Engineer: A methionine sits at the centre of this site on a Stenotrophomonas transcriptional regulator, and the binder is a nanobody.

Target sequence: MPSQLAQPSTRQRFGNRLQVARKAMGLTQQQLGTRIGLEIDVAATRINRYERGVHDPDSETAQRLAKELGLPLAYLYSDNDILAEAILTFAKLPLESQEEALSLLKSLVNRQPGDKSPE

Starting nanobody: DVQLVESGGGLVQAGGSLRVSCAASGRTSSILFMGWFRQAPGKEREFVAAIAMLGDYTYYADSVKGRFTISRDSAKNTVYLQMNSLKPEDTAVYYCAALRIGKGGTYDFRGSYAYWGQGTQVTVSS

Predicted complex (target, then binder):
Amino acid sequence: MPSQLAQPSTRQRFGNRLQVARKAMGLTQQQLGTRIGLEIDVAATRINRYERGVHDPDSETAQRLAKELGLPLAYLYSDNDILAEAILTFAKLPLESQEEALSLLKSLVNRQPGDKSPE
Amino acid sequence: DVQLVESGGGLVQAGGSLRVSCAASGRTSSILFMGWFRQAPGKEREFVAAIAMLGDYTYYADSVKGRFTISRDSAKNTVYLQMNSLKPEDTAVYYCAALRIGKGGTYDFRGSYAYWGQGTQVTVSS
């Protein structure tokens, strides 16, 4: 297509990422909902609404979802794809490598040409 | 590209145990989930177990829960499926699969497992 469709909203992006991770773990919506502590009779409906982008989970529920699916919470909410990849990649590093990566990122920020005076 | 190679299948009597392995190679740093699926003759491929590569979060199909254990060795990029108390209905080709996050944080293939091994046969005799 010559033009892109509109970008998904934050709620839609969260829901999509949630659904993909749930399916990758082989969980039904009811199973995911009960594993994070929702009552069995509402679990599937609540998860479905989060995945469709109709409702937002509260912060505690979002944290439980992320933990249950082995994802950083920040990944589920990240607003661009490069940041999402950076979050996942960073999360996979052991502590020493995380410290080194952070140092490198800080040095890149300090070298940006935009830090120089106008003109 | 990610390549997956299963090993460890074989013939075992009912009640026995077997361990299958999946070695991942290539661009493995972006693998987010690895899973085991199985396909019996004449049936559709079904989910068996999965593990998230960020920690030890695991899930199992109800039919294998309590009998099978998925685990990983991050040093070798290898995922294992320990199968205990095997039943004839566990007879199938077992496939390893991986879901990789692509450049820019997108999933490689519309949010489904895109990389599959060749499969390893597990046969449980009665």

Analyst: That is target M25, surrounded by binder F33, F47, A50 and Y59. Numbering is sequential along each chain, not by an antibody scheme. Every verdict on binding comes from scoring a predicted interface, so structures and outcomes alike are computed, not measured.

Engineer: Each trial mutates the parent, the best design so far. What does S29D/Y59E do?

Analyst: It ranks far lower. In the parent, the S29 backbone in CDR1 hydrogen-bonds to target K92, while Y59 in CDR2 lies against target M25, G26, L27 and R35 and bonds to Q31. The variant cannot be placed reliably, so neither new carboxylate can be singled out.

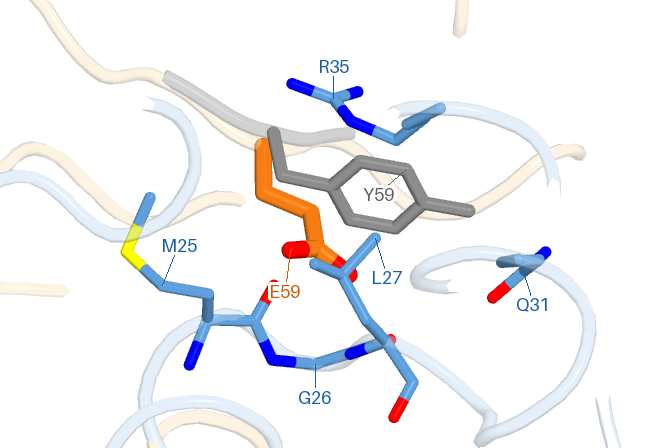
Y59E overlaid on the parent's pose, with the old side chain gray, the new one orange, and target M25, Q31 and R35 blue. Dashes in these pictures mark polar contacts in a single prediction; a bond that most other predictions lack is treated as absent in the text.

Engineer: And A52K/G102E?

Analyst: This too is far inferior by the score. A52 in CDR2 only grazes target M25, L69 and G70, as G102 in CDR3 does target E85. No dependable pose emerges, though crowding by lysine or repulsion between glutamates is plausible.

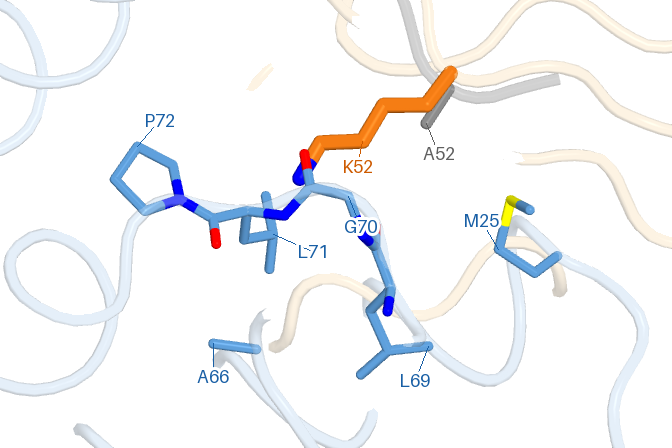
A52K overlaid on the parent's pose, near target M25, L69 and G70.

Engineer: How about D56G/Y59N in CDR2?

Analyst: It ranks far higher and becomes the parent. N59 gives up tyrosine's bond to target Q31 but hydrogen-bonds to R35 and the M25 and G26 backbone. A short amide probably suits this loop edge. Position 56 makes no lasting contact either way, but glycine could contribute through loop shape.

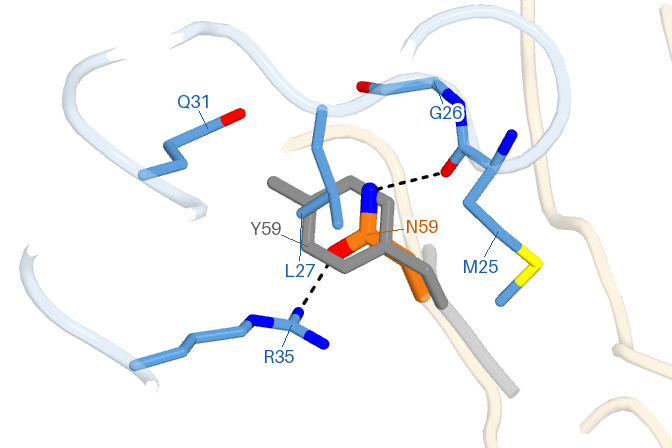
Y59N beside target M25, G26, Q31 and R35.

Engineer: What comes of L54F?

Analyst: It is predicted to impair binding. L54 in CDR2 rests against target P72, A91 and K92, and phenylalanine adds G70 and L88. Wider contact does not ensure a better fit, and the contacts leave the loss unexplained.

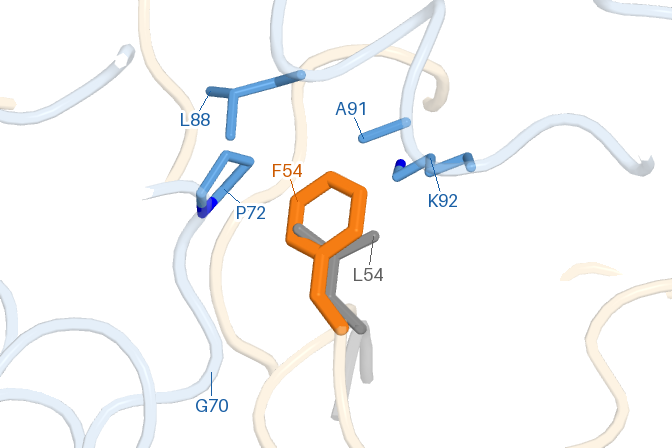
L54F among target G70, P72, L88, A91 and K92.

Engineer: And G105M/Y113W in CDR3?

Analyst: That pair ranks lower. M105 touches target P8 but loses glycine's backbone bond to Y75. W113 stays against target A24 without tyrosine's bond to its backbone. Either loss could matter, despite a new contact between binder S30 and target E85.

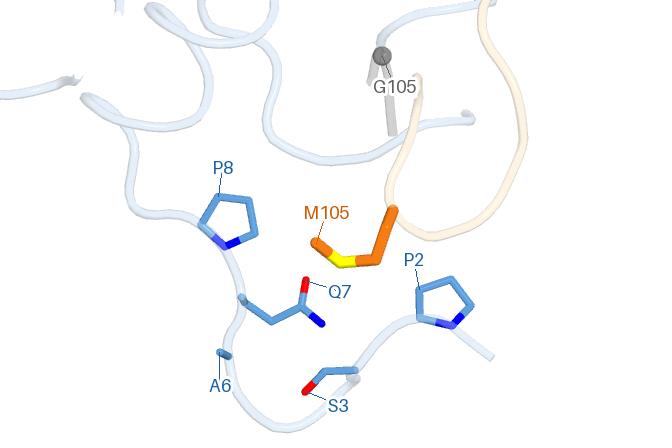
G105M near target Q7 and P8, with the parent overlaid on the new pose.

Engineer: What does S29I do?

Analyst: The ranking is about unchanged. Isoleucine keeps the backbone bond to target K92 and also leans against it. A main-chain bond needs no particular side chain, which may explain the tolerance.

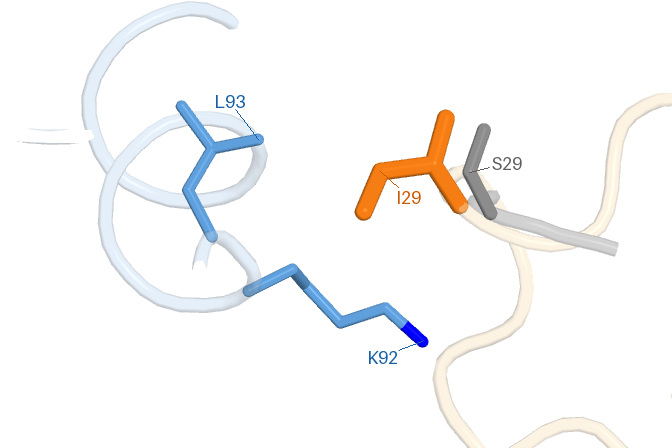
S29I beside target K92 and L93.

Engineer: How does S29N/Y113P fare?

Analyst: It is inferior by the score. N29 retains the bond to target K92, whereas P113 loses hold of target A24, making proline the likelier cause. New contacts, including a salt bridge from binder R27 to target E85, do not compensate.

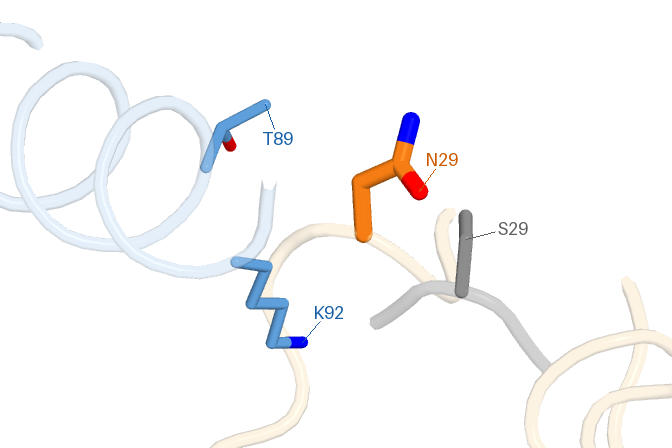
S29N beside target T89 and K92.

Engineer: And L54Y/L99V?

Analyst: It ranks about level, so the parent stays. Y54 keeps target P72 and A91 and trades K92 for L71, while position 99 in CDR3 remains marginal. Binder A52 and I101 gain contacts and N59 loses its bond to target G26, so the effects may cancel.

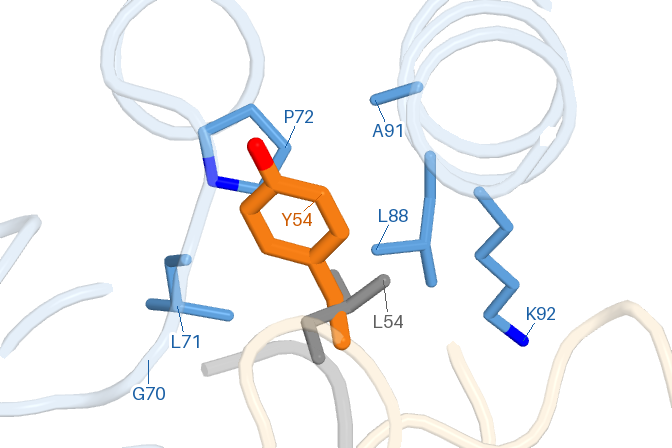
L54Y among target L71, P72, A91 and K92.

Engineer: What about L32F/N59Y?

Analyst: It is predicted to impair binding severely, and no trustworthy pose results. In the parent, L32 in CDR1 sits against target L71 and L88, and N59 bonds to target M25, G26 and R35. Losing that amide may hurt, but so may the bulk of F32.

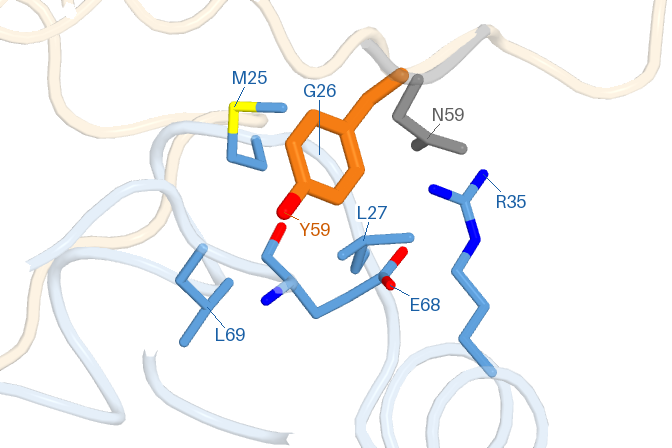
N59Y overlaid on the parent's pose, near target M25, G26 and R35.

Engineer: And F33L/Y113F?

Analyst: The variant ranks far lower. L33 in CDR1 still meets target A21, A24 and M25, though it may cover them less fully than a ring. F113 touches target A24 but lacks the hydroxyl for the backbone bond. This trial cannot separate the two effects.

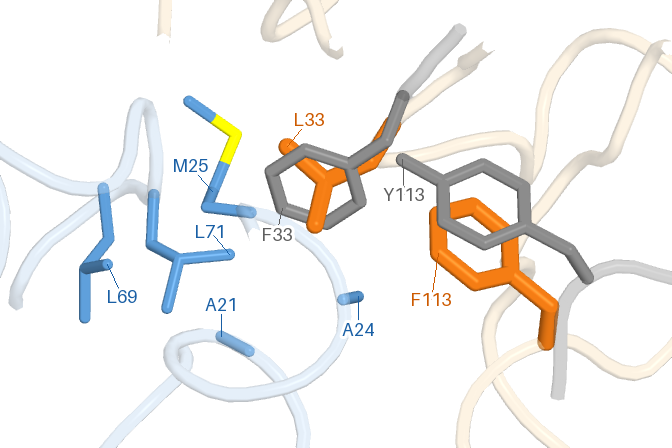
F33L/Y113F around target A21, A24 and M25.

Engineer: What happens with A52N?

Analyst: It is predicted to improve binding and is carried forward. Alanine touches target M25, whereas asparagine hydrogen-bonds to the L69 and G70 backbone. In this parent, a compact polar group seems to suit those exposed peptide groups, although binder Y57 loses contact with target K67.

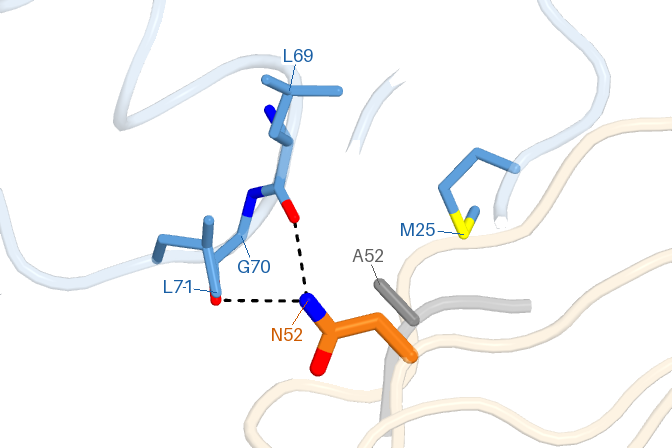
A52N beside target M25, L69 and G70.

Engineer: How about S29F/G111N?

Analyst: The score hardly moves. Even phenylalanine preserves the backbone bond to target K92. In CDR3, G111 only brushes target V20 and N111 has no stable partner, so little seems at stake.

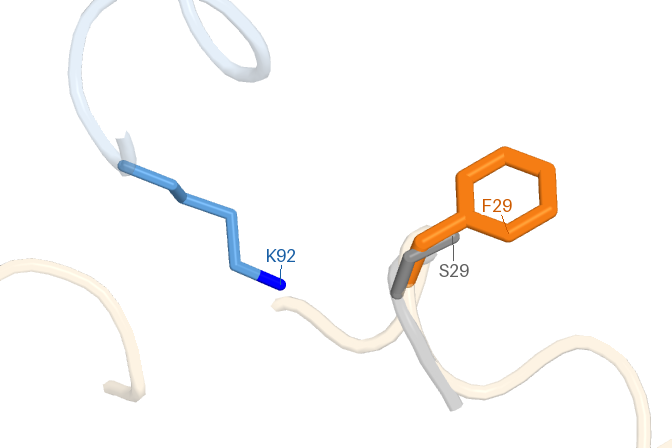
S29F beside target K92.

Engineer: And F109P in CDR3?

Analyst: It ranks alongside the parent. Neither residue engages the target consistently, which probably explains the indifference.

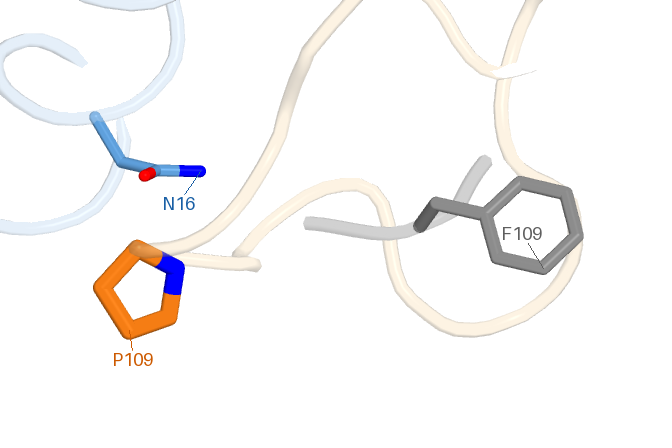
F109P near target N16, with the parent overlaid on the new pose.

Engineer: What about the combination S29F/F109P?

Analyst: Predicted binding is again much the same, and the parent stays. The backbone bond to target K92 persists, and position 109 remains disengaged.

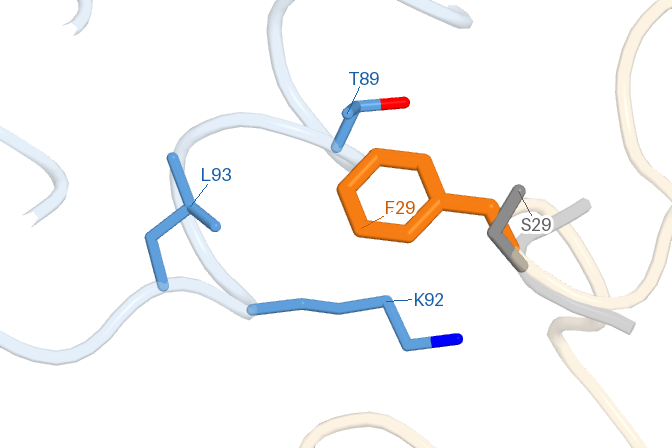
S29F near target T89, K92 and L93.

Engineer: What does L32Y/Y57R do?

Analyst: It is superior by the score and becomes the parent. Y32 keeps target L88, exchanges L71 for K92, and bonds to the L88 and T89 backbone, while binder F33 picks up target L71. In CDR2, Y57 rests on target G70, whereas R57 lies along E68 and L69, with a salt bridge to E68 and a bond to its backbone. Both mutations add polar partners, and either could drive the gain.

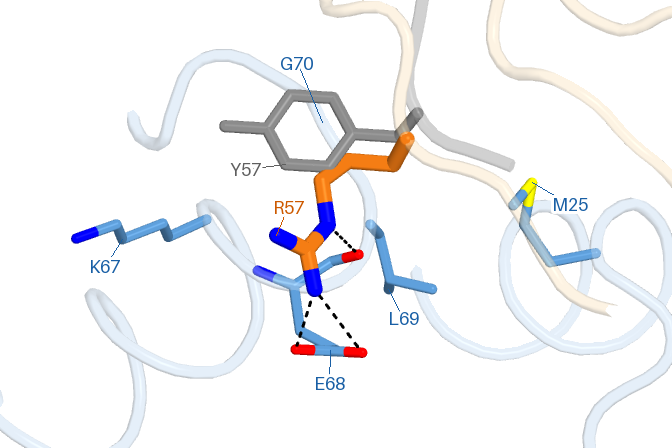
Y57R beside target E68, L69 and G70.

Engineer: And G55N/F109P?

Analyst: This ranks lower. Position 55 in CDR2 skims target G70 either way, P109 loses a faint touch on target N16, and R57 loses its bond to the target E68 backbone. Since F109P is neutral in the earlier parent, G55N is the likelier cause, perhaps because the loop needs glycine's flexibility.

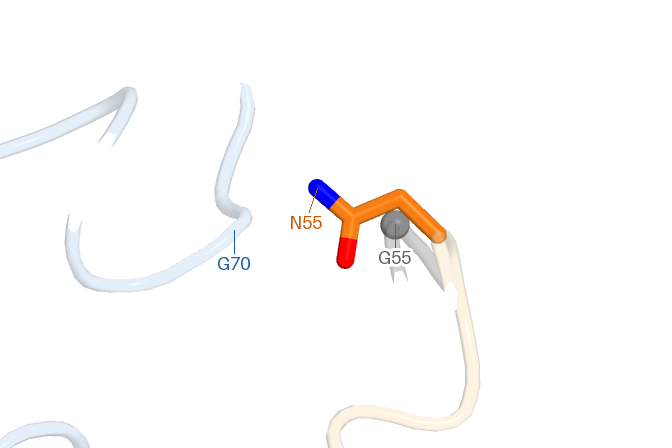
G55N beside target G70.

Engineer: How does N52A/Y107R compare?

Analyst: It roughly ties with the parent and is not kept. A52 gives up the bonds to target L69 and G70, and R107 in CDR3 loses tyrosine's contact with target D81. R57 also loses its backbone bond and nears the like-charged target K67. Compensation may come at target R35, which gains a bond to the binder T58 backbone and no longer sits close to the positive binder K65.

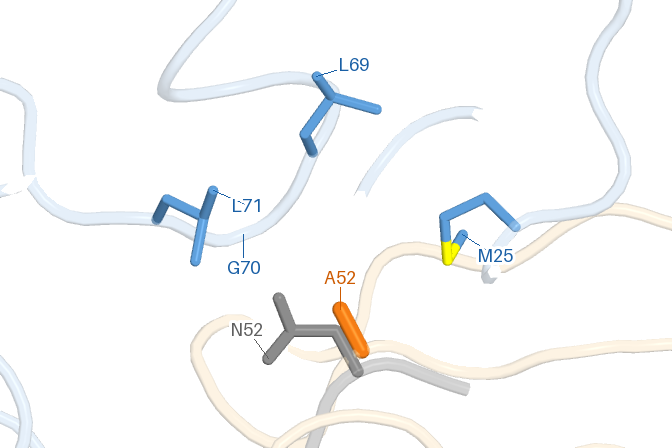
N52A near target M25, L69 and G70.

Engineer: And N52T/R57Y?

Analyst: No clear change in binding is predicted. T52 lies against target M25 and G70, and Y57 against target K67 and G70, replacing the backbone bonds and salt bridge. Y32 also loses its bond to target T89. New backbone bonds from binder T58 to target R35 and binder G104 to target E85 may offset this.

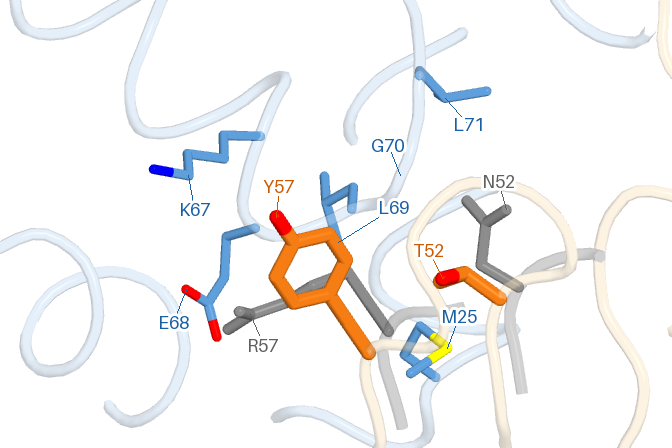
N52T/R57Y among target M25, K67, E68 and G70.

Engineer: Which design is best overall?

Analyst: The one carrying L32Y/A52N/D56G/Y57R/Y59N, which ranks far higher than the start and has a confidently predicted interface.

Its sequence: DVQLVESGGGLVQAGGSLRVSCAASGRTSSIYFMGWFRQAPGKEREFVAAINMLGGRTNYADSVKGRFTISRDSAKNTVYLQMNSLKPEDTAVYYCAALRIGKGGTYDFRGSYAYWGQGTQVTVSS

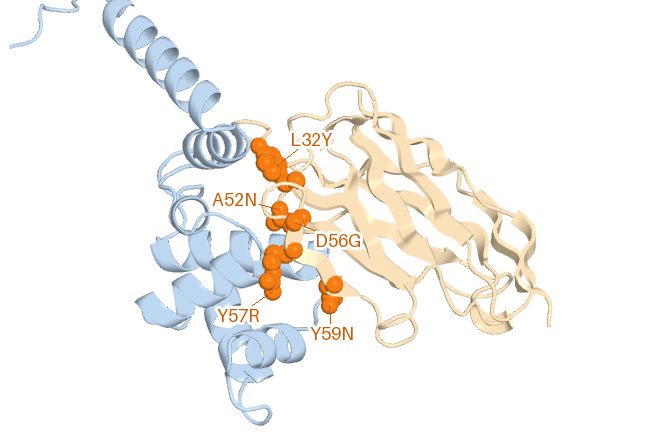
The final complex, with the target pale blue, the binder pale orange and side chains that differ from the start as orange spheres.

Engineer: So what does this target want from a binder?

Analyst: The predictions favor a nonpolar core ringed by hydrogen bonds to the target's backbone. Binder F33, F47 and A50 enclose target M25, L54 covers target P72 and A91, and I101 meets target Y75 and L88.

Around that core, they favor a short amide at 59 for target M25, G26 and R35, which arrives together with glycine at 56, and tyrosines at 113 for target A24 and at 32 for target L88 and T89. Asparagine at 52 suits the target L69 and G70 backbone, and arginine at 57 suits target E68, though both can be replaced when other contacts shift. Positions 29 and 109 tolerate quite different side chains.

The predictions disfavor phenylalanine at 54. From paired mutations only, they also argue against glutamate or a return to tyrosine at 59, lysine at 52, leucine at 33, asparagine at 55, and replacing Y113.